# Mutating a minibinder against a Pseudomonas AAA family ATPase

The target was an AAA family ATPase from Pseudomonas, possibly a single domain of it.

Target sequence: MHIGIFGLSGAGKTTATKWLACNNLNYVAISASQLIKEYGGVIEYEKLGKKCISSNQDALVMAYEKFKSTHPNTLIELHSIIESEHDVVDIDIRILRELDIDAAFFIAIEPHELGRRRRSDVTKKRKIVCDSELKALQLRAIDVCQAALGDKLRIVDSVFAAAEIEKFITSTSRP

Starting binder: QRARYEDAERALANIATAVYLELRRRSRRGGMPVDEQIAILLDSIAEFRPYLSPETYDYYADRFVELLRESRQ

Predicted complex (target, then binder):
């Protein structure tokens, strides 16, 4: 079973995937950024930062295919939009489909709470975005996932995300 | 004091999630009755009741209880 975990940066994807992997030892957690880095160590990622978004996404598809070949159950942290200081770019829905995940969860979070979390995160110098802009970004990110994944997508509240996903995992586990 | 109140909702959610996941793990090994699981979960978060509105407390408690009942099936 290959499960995609989506959400805006700061929504709680990493916390949920860590809890799920610890509670379900047959699942291995990985992030898209970690796969790109590991694959990039084999492929020339000399580009400066995110100038090659398309190249990074093609590398992600290849890296995840290899990762899945050795791990029958995975939890992959994903983004459906890329936020930069001056622009927001939707991930190509073709890329999201080519990842060939069996189920997806979008971790939805109250825009005000997301704003609080982002402002307290001193490790990232992110543009300050108001709650209404965060709401619009989250809806945009959900729309990209919906277009790519359709019935595979479930939207879960950040507070209940780990519990909801664990319920799904155990309800679909084979005897 | 103020930090305690502002953190109560988050602390409840974290404790309830951790307890829920532990109960689910134990259930895979040989089931505890669901009513006992519910009692354990509610006991683990009861200390937060004075620091939250009844609506907020019930929102979380009811949803985690529902999740435990759904997972029994």
């Amino acid at each position: 079973m290959h499960i995609g975990i989506f959400g805006l940066s700061g929504a709680g994807k990493t916390t949920a995937t860590k809890w799920l992997a610890c509670n379900n030892l047959n699942y291995v957690a990985i992030s898209a950024s970690q796969l790109i880095k590991e694959y990039g160590g084999v492929i020339e990622y000399e580009k400066l930062g995110k100038k090659c978004i398309s190249s990074n996404q093609d590398a992600l598809v290849m890296a995840y295919e290899k990762f899945k070949s050795t791990h029958p159950n995975t939890l992959i942290e994903l983004h459906s939009i890329i936020e930069s200081e001056h622009d927001v770019v939707d991930i190509d829905i073709r890329i999201l489909r080519e990842l060939d995940i069996d189920a997806a969860f979008f971790i939805a979070i109250e825009p005000h709470e997301l704003g609080r979390r982002r402002r307290s995160d001193v490790t990232k110098k992110r543009k300050i975005v108001c709650d209404s802009e965060l709401k619009a970004l989250q809806l945009r990110a959900i729309d990209v996932c919906q277009a790519a994944l359709g019935d595979k997508l479930r939207i879960v509240d950040s507070v209940f995300a780990a519990a909801e996903i664990e319920k799904f995992i155990t309800s679909t586990s084979r005897p | 004091q103020r930090a305690r109140y502002e953190d109560a909702e988050r602390a409840l959610a974290n404790i309830a999630t951790a307890v829920y996941l532990e109960l689910r793990r134990r259930s895979r090994r040989g089931g505890m009755p669901v009513d006992e699981q519910i009692a354990i979960l509610l006991d683990s978060i009861a200390e937060f009741r004075p620091y939250l509105s009844p609506e907020t407390y019930d929102y979380y408690a009811d949803r985690f209880v529902e999740l435990l009942r759904e997972s029994r099936q």

All structures and binding effects described here were computed, not measured.

## 1. A13M + R28E

In the starting binder, which served as the first template, A13 grazed target V159, while R28 formed a salt bridge with target E166 and a hydrogen bond to the backbone of target N23. The variant was predicted to bind far more weakly and was dropped. It could not be placed reliably on the target. A glutamate facing E166 probably turned attraction into repulsion, though the bulkier methionine may have contributed.

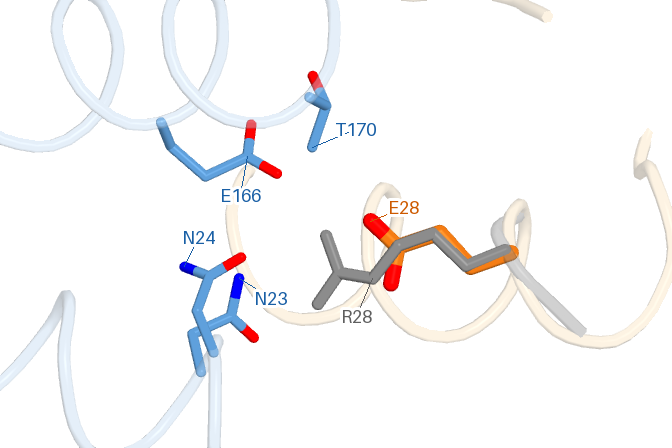
R28E overlaid on the template's pose, with the old side chain gray, the new one orange, and target N23, N24, E166 and T170 blue. Only one of the repeated predictions is pictured each time, with dashes for its possible hydrogen bonds; the text counts only contacts that most of the models share.

## 2. R10G + R63L

Binder R10 sat near the like-charged target R117. Binder R63 lay against target F160 and paired with E164, close to K167. Predicted binding was much weaker, with no dependable binding geometry, and the template stayed. Any relief from repulsion was perhaps outweighed by losing the salt bridge or by glycine loosening the binder's first helix.

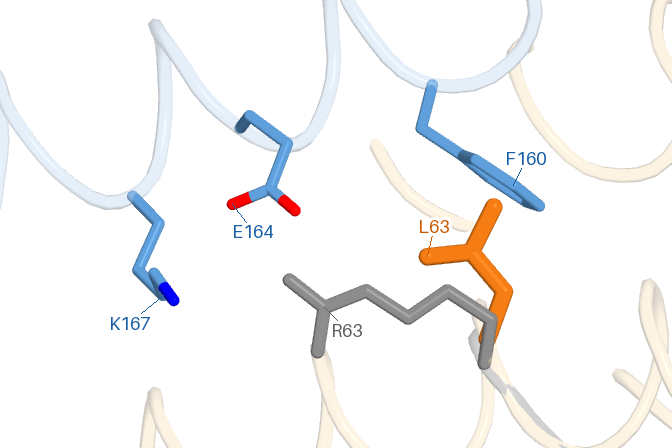
R63L overlaid on the template's pose, beside target F160, E164 and K167.

## 3. L21E + F64K

Binder L21 nestled against target W19, N23 and E166, with a backbone hydrogen bond to N23, and binder F64 rested on target F160. The pair came out far behind in the prediction and was discarded. The modelled complex was uncertain, but burying charges in place of hydrophobic side chains was probably costly.

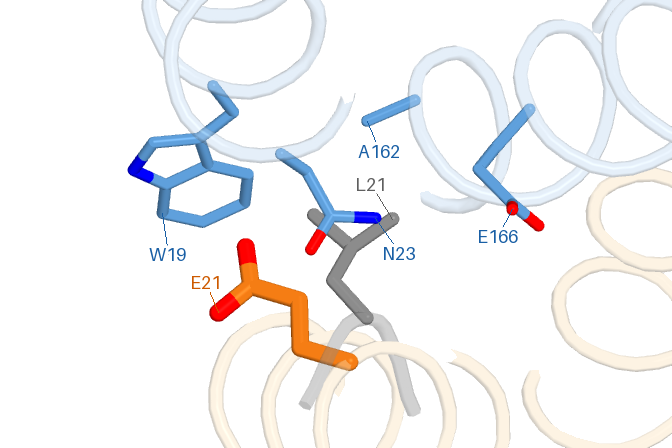
L21E overlaid on the template's pose, among target W19, N23, A162 and E166.

## 4. A13S + F64V

Binder A13 lay at the edge of target V159, and binder F64 met the neighbouring target F160. Predicted affinity decreased sharply, so neither mutation was kept. No trustworthy arrangement emerged. Valine may have been too short to replace the aromatic contact, and both new residues favor helices less.

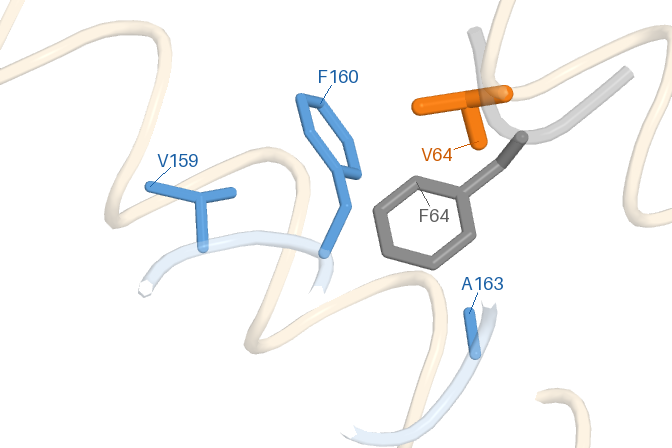
F64V with target V159, F160 and A163.

## 5. Y20F + L21V

Binder Y20 touched target A163, while binder L21 contacted target W19, N23 and E166. These mutations were predicted to diminish binding and were set aside. The new contacts could not be assigned with confidence. Valine's shorter reach or the missing tyrosine hydroxyl could have been responsible.

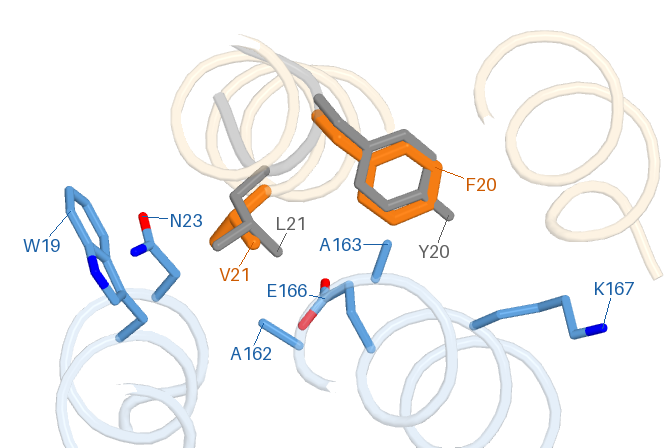
Y20F and L21V near target W19, N23, A163 and E166.

## 6. L21S + R25H

Binder L21 leaned on target W19, N23 and E166, and binder R25, a helical turn away, only brushed N23. The variant fell far behind the template in the prediction and was not retained. Its placement was unresolved; a small, polar serine would presumably leave the tryptophan poorly covered.

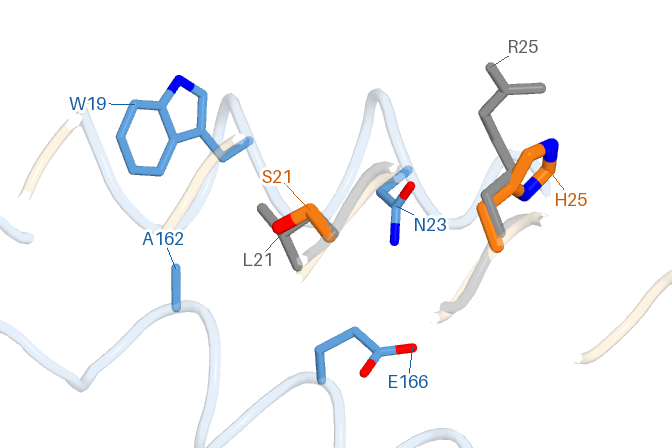
L21S and R25H overlaid on the template's pose, near target W19, N23 and E166.

## 7. R28H + R63V

Binder R28 and R63 formed salt bridges with target E166 and E164, respectively, and also contacted target N23 and F160. Predicted binding was far weaker, leaving the template unchanged. No convincing complex was found. Neither valine nor a mostly neutral histidine was likely to replace a long, positive side chain beside these glutamates.

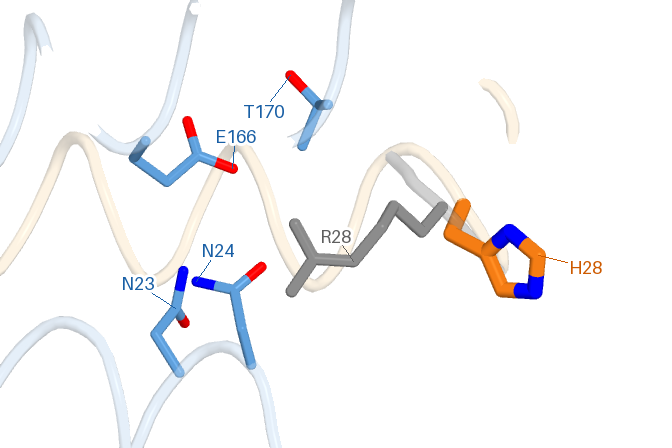
R28H overlaid on the template's pose, beside target N23, E166 and T170.

## 8. L21D + R28F

Binder L21 and R28 both engaged target N23 and E166, with the leucine also reaching target W19. Predicted affinity decreased greatly, and the pair was rejected. Without a reliable geometry, the plausible reading was that an acid had arrived near E166 just as that residue lost a positive partner.

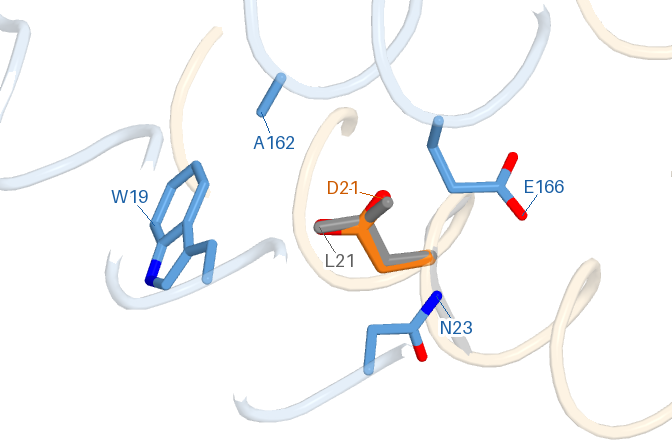
L21D overlaid on the template's pose, among target W19, N23, A162 and E166.

## 9. L21F + S71T

Binder L21 lay against target W19, N23 and E166, whereas S71, in the binder's tail, had no lasting contact. The variant was predicted to bind far more tightly and became the template.

F21 kept the leucine's neighbours and added target A162, and T71 met target T170. Elsewhere, binder A18 reached target W19, binder R25 hydrogen-bonded to target N23, and binder L67 touched target A163. The larger ring may have filled the space beside W19 better while threonine's methyl group steadied the tail, but their contributions were not separated.

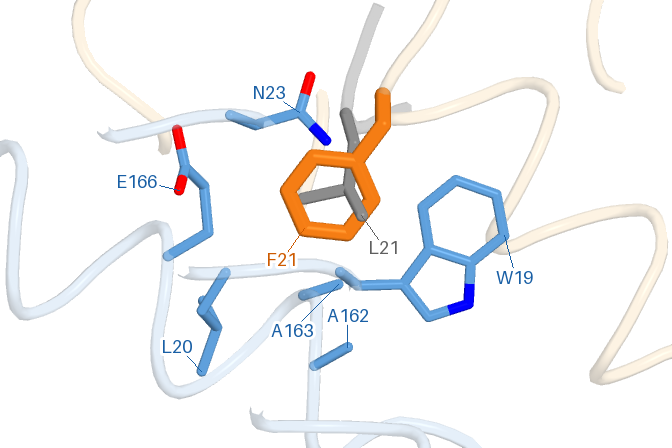
L21F among target W19, L20, N23, A162, A163 and E166.

## 10. T17L + F64L

Binder T17 contacted target W19, and binder F64 contacted target F160. The two leucines were predicted to diminish binding greatly and were not carried forward. L17 touched target V159 instead of W19. L64 still met F160, but binder L67 lost that residue, and binder Y20 lost target E166. The altered shapes seemed to unsettle the fit, suggesting that hydrophobicity alone was insufficient.

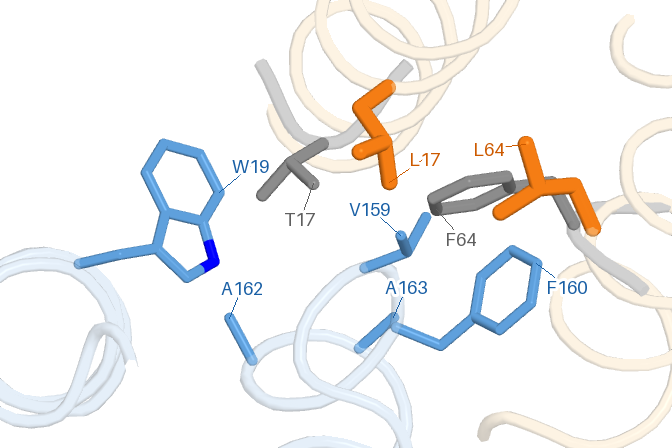
T17L and F64L with target W19, V159 and F160.

## 11. R10Y + F21D

Binder R10 was close to target R117, and binder F21 sat among target W19, N23, A162 and E166. This variant came out far behind in the prediction, so the template stood. It had no well-defined position on the target. As in variant 8, aspartate probably sacrificed hydrophobic packing and repelled E166; the tyrosine's role was unclear.

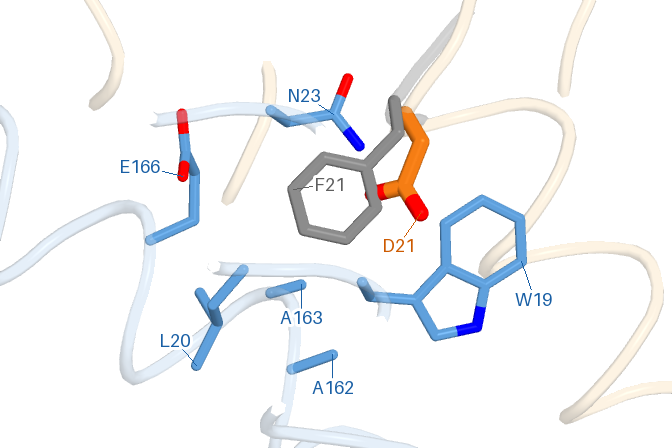
F21D overlaid on the template's pose, among target W19, N23, A162 and E166.

## 12. R10E + R24N

Binder R10 faced the positive target R117, while binder R24 formed a salt bridge with target E166. Predicted binding was much weaker, and both arginines were retained.

E10 found no stable partner, and binder N24 made only a hydrogen bond to E166. Binder A13 left target V159, and binder R28 and R72 lost their hydrogen bonds to the backbones of target N23 and T170, respectively. Giving up the salt bridge may have loosened the wider interface, with no evident compensation from the charge reversal.

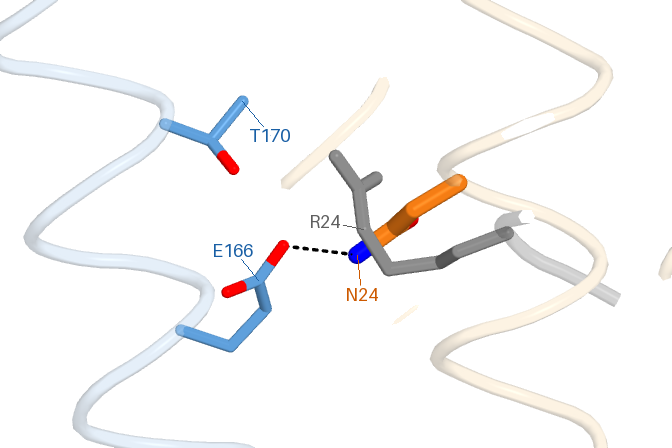
R24N beside target E166 and T170.

## 13. R24D + E70W

Binder R24 paired with target E166, and binder E70 lay along target K167 in another salt bridge. Predicted affinity decreased steeply, and the variant was abandoned. Its docking was too uncertain to interpret, but both ion pairs were presumably broken, with aspartate adding repulsion near E166.

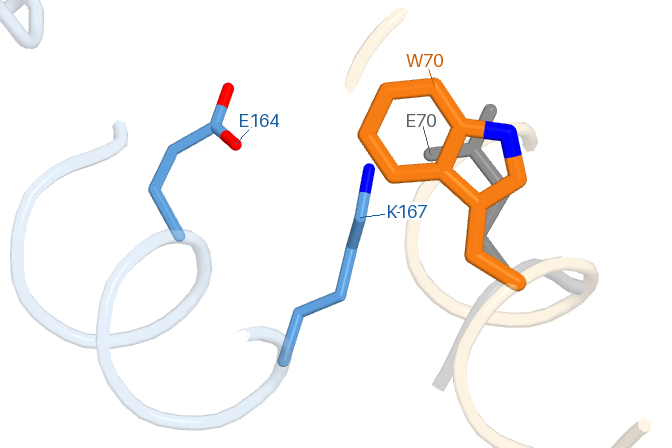
E70W overlaid on the template's pose, beside target E164 and K167.

## 14. E6D + L67I

Binder E6 made only glancing contact with target R116, while binder L67 rested on target F160, A163 and E164. Predicted binding was stronger, and this variant became the template. D6 settled against R116 and formed a salt bridge, while I67 kept the leucine's partners. The shorter acid may have positioned its charge better, although a closer fit from isoleucine could also have helped.

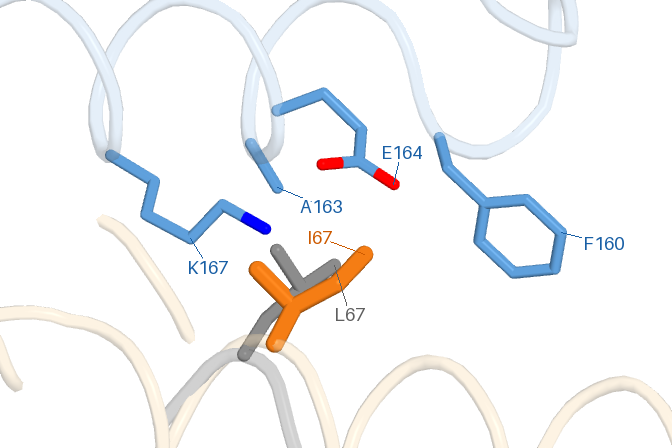
L67I with target F160, A163, E164 and K167.

## 15. R4A + Q73A

Neither R4, in the binder's first helix, nor its terminal Q73 touched the target consistently. The variant was predicted to bind more weakly and was dropped.

Neither alanine made a lasting contact, but binder R72 lost its packing against target T170 and its hydrogen bonds to the backbones of T170 and S173. Binder D6 approached the like-charged target E113, and binder Y20 gained a hydrogen bond to the backbone of target A163. The cost appeared indirect, perhaps arising from a shifted tail.

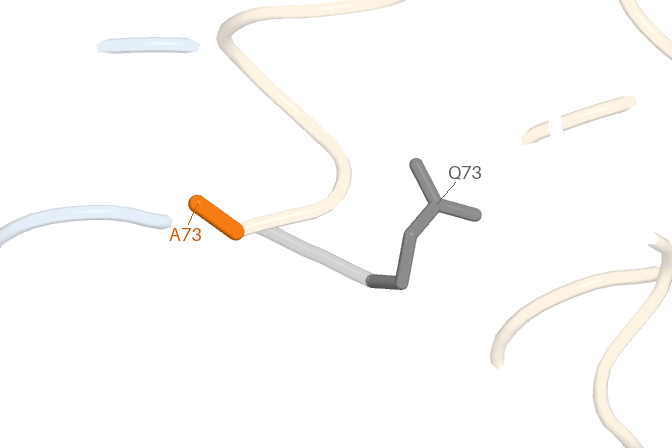
Q73A, with the template overlaid on the variant's pose and no target residue near enough to draw.

## 16. S44A + Q73A

S44, in the binder's second helix, lacked a regular target partner, as did binder Q73. The pair came out behind in the prediction and was not adopted. A73 skimmed target R174 and A44 stayed uninvolved, while binder R72 again let go of target T170 and S173. The terminal glutamine may have helped orient its neighbour.

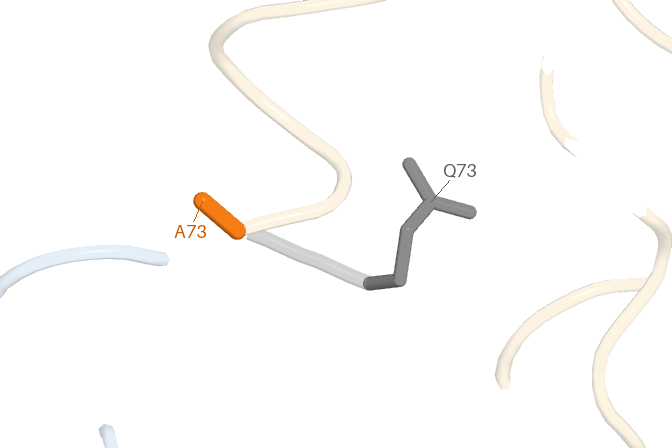
Q73A, with the template superimposed on the variant's pose.

## 17. A16G + Q73A

Binder A16, in the first helix, and Q73 both lacked persistent target contacts. Predicted affinity decreased, and the template was kept. Neither new residue engaged the target, yet binder D6 lost its salt bridge with target R116, and binder R72 lost target T170. Glycine may have softened the helix. The recurring loss at R72 pointed to Q73A, though that mutation was never tested alone.

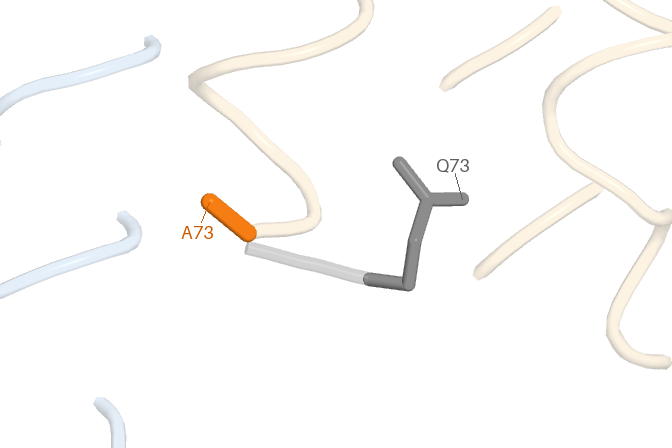
Q73A in the variant's pose, with the template laid over it.

## The final design and what the target favors

Variant 14 was the best overall, carrying E6D + L21F + L67I + S71T. It was predicted to bind far more tightly than the starting binder, with a confidently modelled interface.

Final binder: QRARYDDAERALANIATAVYFELRRRSRRGGMPVDEQIAILLDSIAEFRPYLSPETYDYYADRFVEILRETRQ

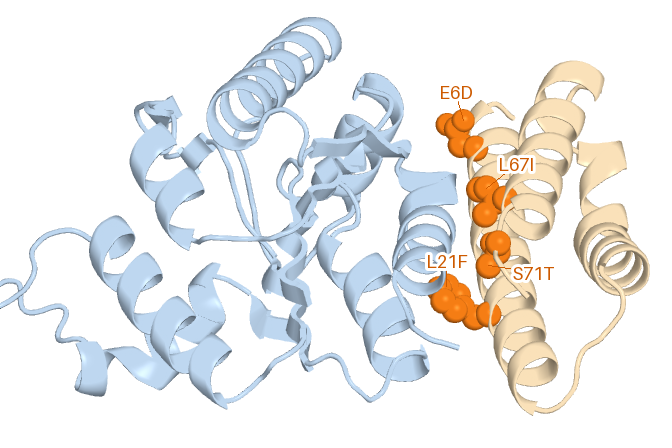
The final complex, with the target pale blue, the binder pale orange and the mutated side chains as orange spheres.

The predictions favored a hydrophobic centre built from two binder helices. On the first, phenylalanine at 21 fitted among target W19, L20, N23, A162 and E166, with the smaller binder T17 and A18 also against W19. On the third, the aromatic Y59, Y60 and F64 and the branched I67 gathered around target F160.

Around this centre, the predictions favored complementary charges: binder R24 and R28 for target E166, binder R63 for target E164, binder E70 for target K167, and binder D6 and D7 for target R116. They also favored a binder tail with T71 and R72 against target T170 and Q73 left intact.

Because mutations came in pairs, individual effects remained inferences. The predictions argued against small or acidic residues at binder position 21, replacing the ring at 64, and removing the salt-bridging arginines. Even binder R10 seemed worth keeping despite its positive neighbours, since it paired with target E113 in the final model.